# Shaping a minibinder against bacterial cytochrome c

The target is a bacterial cytochrome c.

Target sequence: MKYGKLAAAAGLMLALAASHSMGQIQKGKTRPLETKVWMKAVNQNHCGALAKQLKEGITDDKGWADAAMHAQMLSESGHVLMADGRCPDKVWADAAKQLREASEATLASVTAKNLDKARTDFQNVLASCKGCHSVHRKK

Starting binder: SNHLDDDEIFDIALDTFFATIRAVKRAEGQEEEEGEEGVYKNVSPKALDVALDAFLTALEVLKAAQ

Here is the predicted structure of the unmutated complex.
Amino acid sequence: MKYGKLAAAAGLMLALAASHSMGQIQKGKTRPLETKVWMKAVNQNHCGALAKQLKEGITDDKGWADAAMHAQMLSESGHVLMADGRCPDKVWADAAKQLREASEATLASVTAKNLDKARTDFQNVLASCKGCHSVHRKK
Amino acid sequence: SNHLDDDEIFDIALDTFFATIRAVKRAEGQEEEEGEEGVYKNVSPKALDVALDAFLTALEVLKAAQ
Repeated sequence: MKYGKLAAAAGLMLALAASHSMGQIQKGKTRPLETKVWMKAVNQNHCGALAKQLKEGITDDKGWADAAMHAQMLSESGHVLMADGRCPDKVWADAAKQLREASEATLASVTAKNLDKARTDFQNVLASCKGCHSVHRKK
Repeated sequence: SNHLDDDEIFDIALDTFFATIRAVKRAEGQEEEEGEEGVYKNVSPKALDVALDAFLTALEVLKAAQ
């Protein structure tokens, strides 16, 4: 009976700790992926690589396939950013939608091997990044 | 600060890209339009080429400086 009061107190402390851990804003609600990790590994990496290809030009089938892969990954990023409760507001949702749509347009352009159109479509990908970051990455 | 993380470097590169678009459009004699939407309109192939170069340069230079 005095151990019952100690067990109840310990149970409450464990429950509070579990609730705090589940509320971490750096992760999805149920999946361990941190949004910041995804932004670095996928958005920044594939944006940088695709920008380089579009600047230098693409002259062989491997280059076009790589560009298509980058655009596909950026399009899927727009879905991941919406998944598992990561989206906090309409600005985020709109930016993720723009990212998906601009990336799909870029994918279509690189699949057609149209460098000029791909550069124009990629501008819209970068605009989606800036639109969200202007609001959600405050200094 | 000399210590920028990758996210800050990427944001600076984004700002550099669109600032370059605005600068090239001005040099081409286009009237400056208000708002963010104006940056995206009537962007020449040359403006995109120069802006992509500025974006990549900012990424490379800032990452090397860390």

All structures and effects on binding described here come from computation, not from experiment.

## 1. F17I and V43F

Swapping both F17I and V43F into the starting binder greatly reduces predicted binding. Phe17, in the binder's first helix, rests on the target's Gln123 and Leu126, while Val43, in its loop, only grazes Gln123. The mutant has no reliable modelled pose, and the start remains the working design.

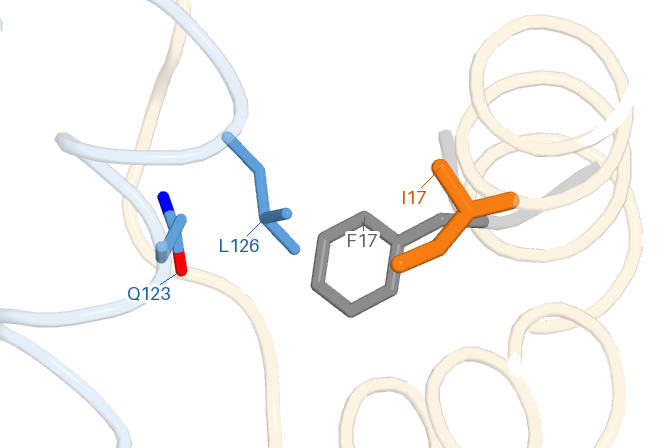
The F17I swap beside target Gln123 and Leu126, with the old side chain gray, the new one orange and target residues blue. Here and below, any dashes link polar atoms that lie close in one sampled model; a bond that most other predictions lack is treated as absent in the text.

## 2. F17I

F17I alone also falls far behind in the prediction and is dropped. Again no dependable pose emerges, so this swap suffices for the loss. Isoleucine is still hydrophobic, but probably cannot cover target Gln123 and Leu126 as the broad ring does.

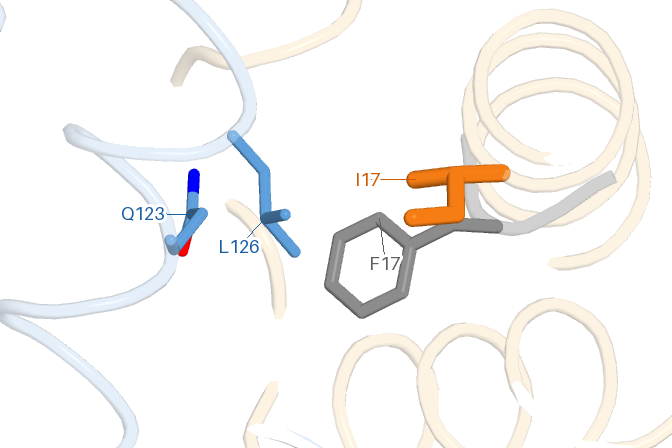
F17I with target Gln123 and Leu126.

## 3. D7E and L56E

Together, D7E and L56E are predicted to weaken binding, and neither is kept. In the first helix, Asp7 hydrogen-bonds to target Gln44, whereas the longer glutamate turns to Lys36 and forms a salt bridge with Arg137. In the second, Glu56 gives up leucine's contact with target Ala51 and pairs with Lys55, which loses binder Asp49 as a partner. The new charge pairs apparently do not repay these losses.

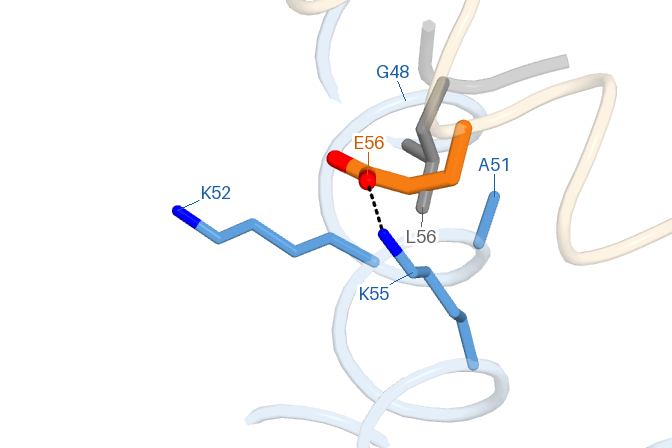
L56E with target Ala51, Lys52 and Lys55.

## 4. D7T and L14E

The mutant carrying D7T and L14E is inferior by the score and is set aside. Thr7 only brushes target Gln44, without aspartate's hydrogen bonds to it and to Arg137. Glu14, in the first helix, bonds to target His133 but loses leucine's packing on Leu126. A charge beside this nonpolar patch may be costly, though either swap could be responsible.

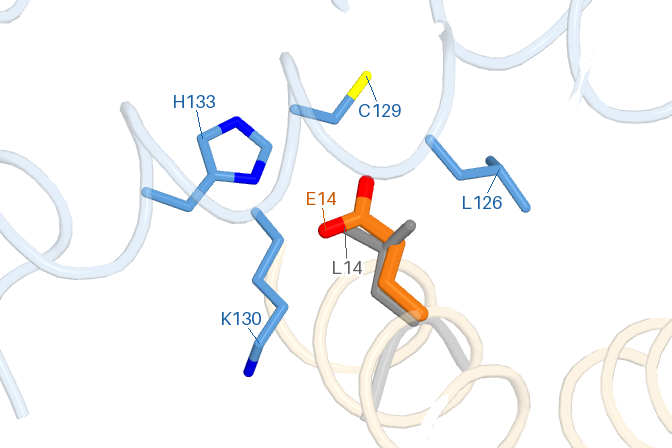
L14E with target Leu126, Cys129 and His133.

## 5. L52W

L52W reduces predicted binding, so leucine stays. From the binder's second helix, Leu52 nestles among target Ala51, Leu54, Lys55, Arg119 and Phe122. Tryptophan loses Ala51 while keeping the rest, suggesting that its rigid ring fits the hollow less snugly.

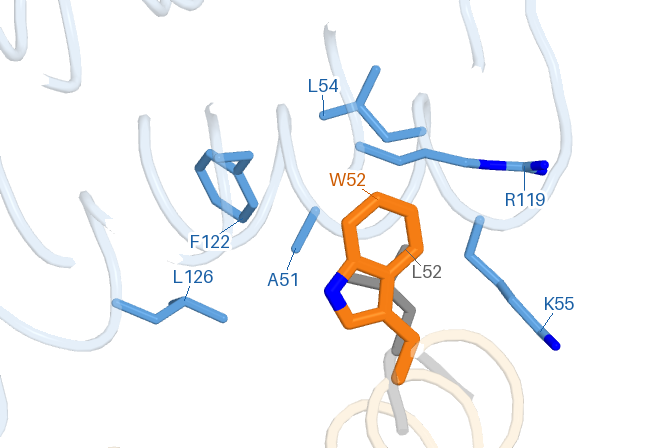
L52W with target Ala51, Leu54, Lys55, Arg119 and Phe122.

## 6. Y40I

With Y40I, predicted binding is greatly improved, and this mutant becomes the working design. Tyr40, in the binder's loop, leans on target Ala127; Ile40 instead makes a backbone hydrogen bond to Gln123. Binder Phe18 and Ile21 now pack on Gln123 as Leu48 leaves it, and Asp7 gains a salt bridge to target Arg137. The compact, nonpolar side chain probably lets the loop and first helix settle more closely.

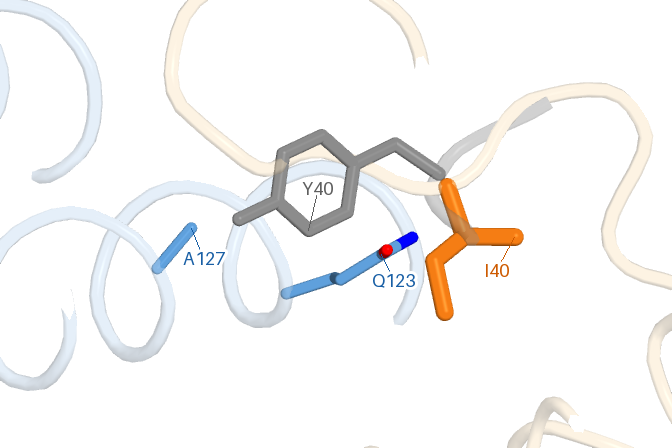
Y40I with target Gln123 and Ala127.

## 7. L48A and L52Y

Combining L48A with L52Y is predicted to be strongly deleterious, and both are discarded. Leu48, in the second helix, lies against target Arg119 and Thr120, but alanine scarcely reaches Arg119. Tyr52 bonds to that arginine's backbone yet loses Leu54. The binder shifts, parting its Phe10 from target His133 and its Ile21 from Gln123. The swaps' separate effects are unresolved.

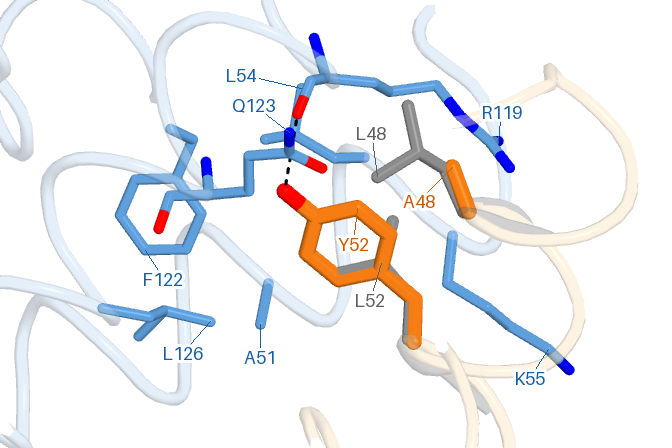
L52Y and L48A with target residues including Leu54, Arg119 and Phe122.

## 8. P45K

P45K leaves predicted binding essentially unchanged and is not adopted. Pro45, early in the second helix, has no lasting target contact. Lysine forms a salt bridge with target Asp116, while binder Ile21 slips off Gln123. These changes may cancel, or the charge pair may be worth little in competition with water.

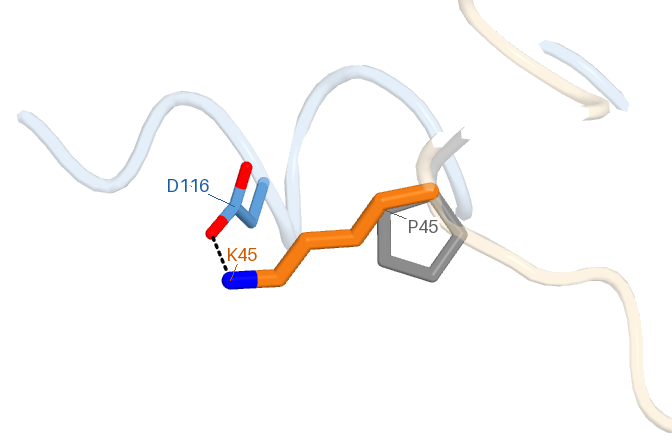
P45K with target Asp116.

## 9. L48V

By the score, L48V is far inferior, so Leu48 is retained. Valine still touches target Arg119 but misses Thr120. Elsewhere, binder Phe10, Ile21 and Phe55 lose their contacts with target His133, Gln123 and Leu126, respectively. Leucine's extra reach seems to help seat both helices.

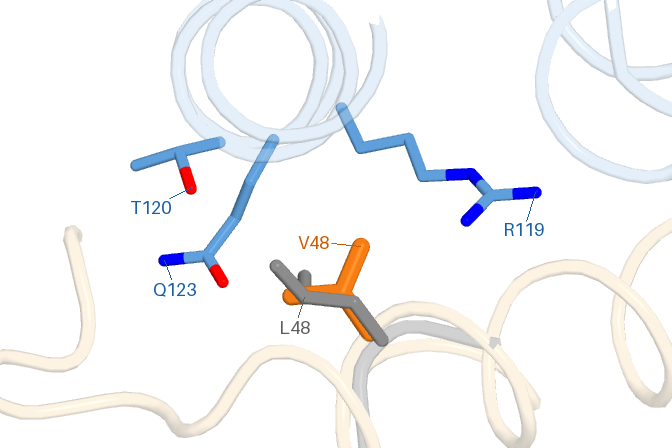
L48V with target Arg119, Thr120 and Gln123.

## 10. I40K

I40K is predicted to weaken binding sharply, and isoleucine stays. The binder's lysine makes no stable target contact, and the backbone bond to target Gln123 disappears, along with the packing of binder Phe18 and Ile21 there. Lysine has the same backbone groups, so isoleucine's side chain probably holds the loop in position to use them.

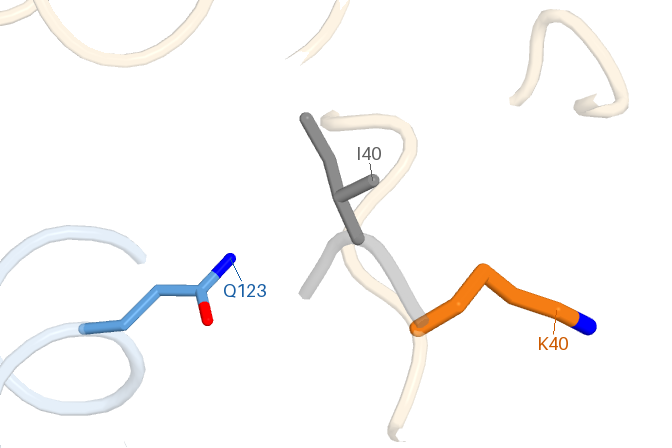
I40K with target Gln123.

## 11. D7E and G38Q

The pair D7E and G38Q comes out far behind in the prediction and is not kept. Glu7 preserves the links to target Arg137 but loses the hydrogen bond to Gln44. In the loop, Gly38 grazes target Ala127, while glutamine finds no steady partner. Binder Phe18 and Ile21 again leave Gln123. The lost bond, a loop deprived of glycine's flexibility, or both may be responsible.

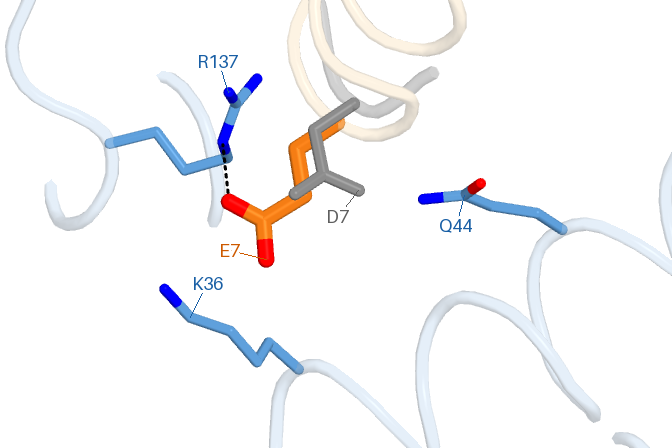
D7E with target Lys36, Gln44 and Arg137.

## 12. L14A and L52A

When L14A and L52A are made together, predicted binding is greatly reduced, and both leucines are retained. Leu14 covers target Leu126, Cys129 and Lys130, and Leu52 fills the hollow by Leu54 and Phe122. The mutant yields no trustworthy pose, plausibly because each helix has lost a hydrophobic anchor.

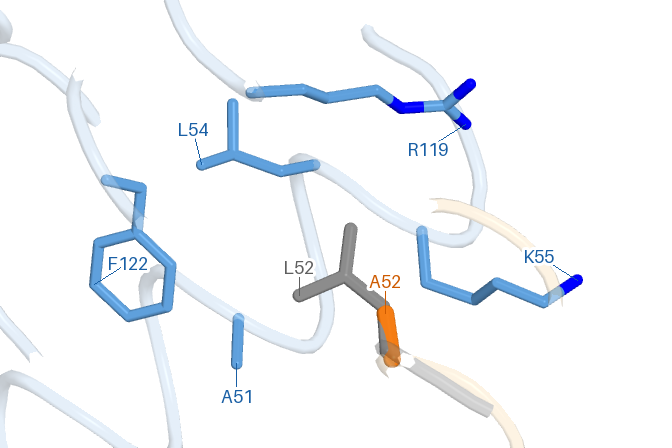
L52A, overlaid on the earlier design's pose, with target Ala51, Leu54, Lys55, Arg119 and Phe122.

## 13. D7W

D7W is strongly deleterious in the prediction, and aspartate stays. Tryptophan packs on target Met39 and Arg137, but forfeits the hydrogen bonds to Gln44 and Arg137 and the salt bridge. Every replacement tried here loses the Gln44 bond, suggesting that the site prefers aspartate's particular length and charge.

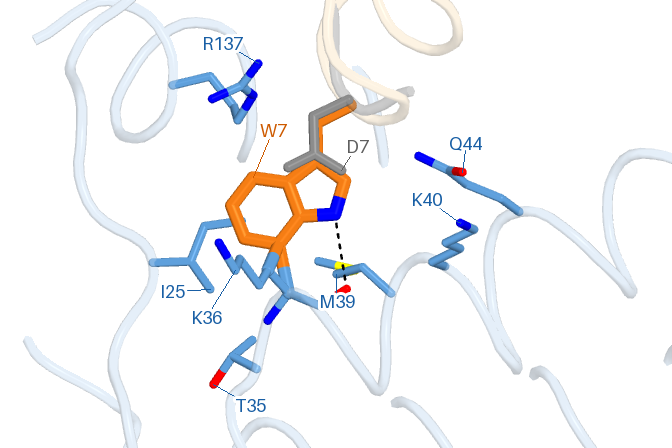
D7W, with the old binder overlaid on the new pose, near target Met39, Gln44 and Arg137.

## 14. L56V

L56V is predicted to strengthen binding and enters the working design. Like leucine, valine packs on target Ala51, Lys52 and Lys55. Binder Glu60 gains a salt bridge to Lys52, while Asp49 stops packing on Lys55. The smaller nonpolar side chain may give Lys52 room to reach its new partner.

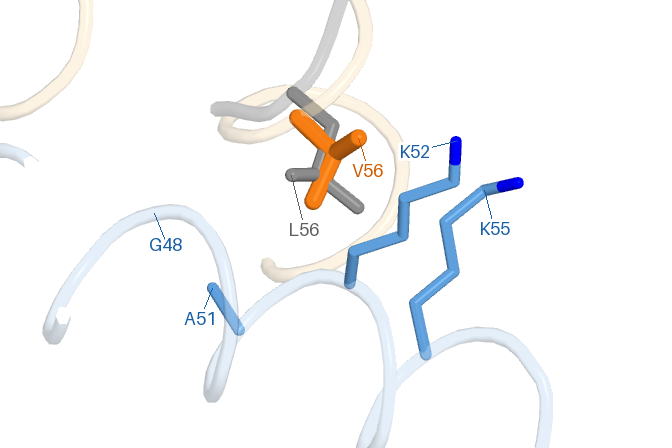
L56V with target Ala51, Lys52 and Lys55.

## 15. D15W

D15W is about neutral for predicted binding and is not carried forward. Asp15, in the first helix, forms a salt bridge with target Lys130. Tryptophan makes no persistent contact, and binder Leu14 also loses touch with that lysine. This charge pair appears dispensable.

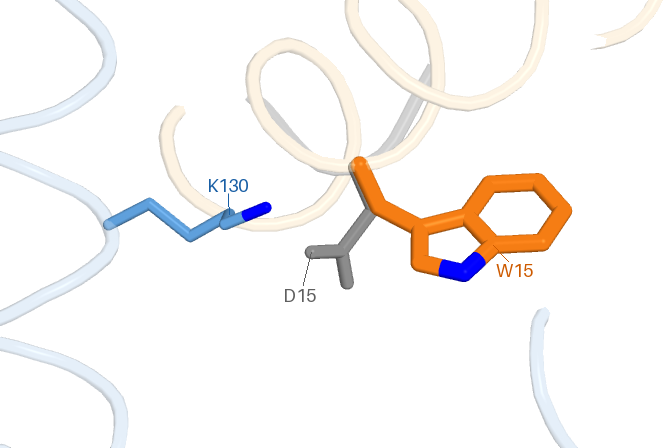
D15W with target Lys130.

## 16. E32P and E37N

With the loop swaps E32P and E37N, the mutant comes out ahead in the prediction and becomes the working design. Neither residue at position 32 holds a target contact. Glu37 packs on target Gln98, whereas Asn37 engages it through a backbone hydrogen bond. Proline may stiffen the loop and asparagine may suit its turn, but neither swap can be credited alone.

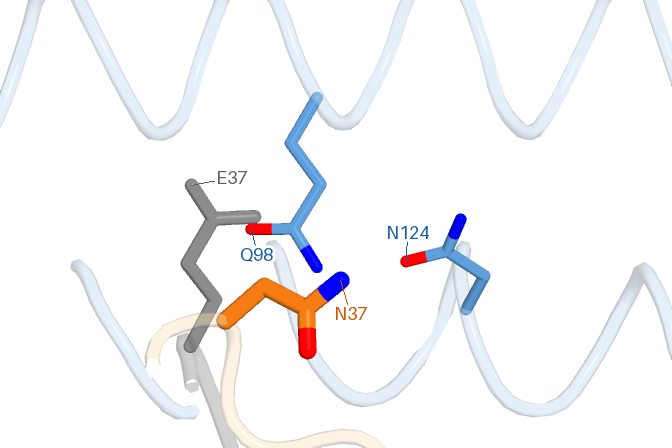
E37N with target Gln98 and Asn124.

## 17. E8Y

Predicted binding is much the same with E8Y, so Glu8 stays. This first-helix glutamate only skims target Arg137, and tyrosine makes no regular contact. The position probably faces mostly solvent.

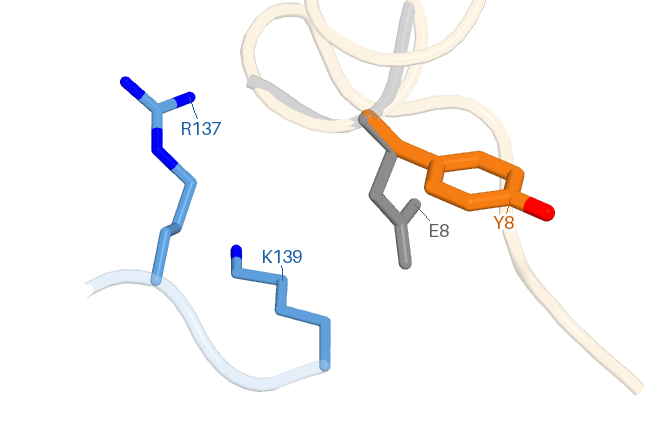
E8Y with target Arg137 and Lys139.

## What the target favors

The best design carries E32P, E37N, Y40I and L56V. It is far superior to the start by the score, with a confidently predicted interface.

Final binder: SNHLDDDEIFDIALDTFFATIRAVKRAEGQEPEEGENGVIKNVSPKALDVALDAFVTALEVLKAAQ

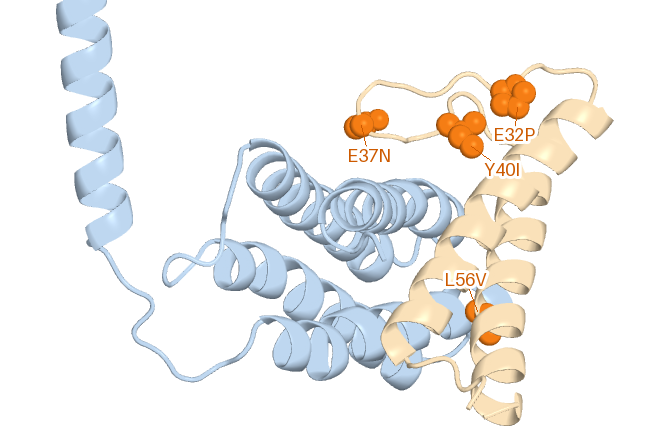
The final complex, with the target pale blue, the binder pale orange and side chains that differ from the start as orange spheres.

The predictions favor a hydrophobic face built from both binder helices. In the first, Phe10, Leu14, Phe17 and Phe18 cover the target's surface around Gln123, Leu126, Cys129 and His133, and position 17 prefers its aromatic ring to isoleucine. In the second, leucine suits position 48, against target Arg119 and Thr120, and position 52, in the hollow by Leu54 and Phe122. Position 56 does best with the smaller valine.

Among polar contacts, the predictions favor binder Asp7, linking target Gln44 and Arg137. In the loop, they favor isoleucine at 40, whose backbone bonds to target Gln123, with Pro32 and Asn37 as a pair. The swaps tried at binder positions 8, 15 and 45 matter little.

The predictions argue against shrinking the hydrophobic anchors, crowding position 52 with large rings, replacing Asp7 or putting lysine at 40. An added salt bridge is not enough to improve predicted binding when packing is lost alongside it.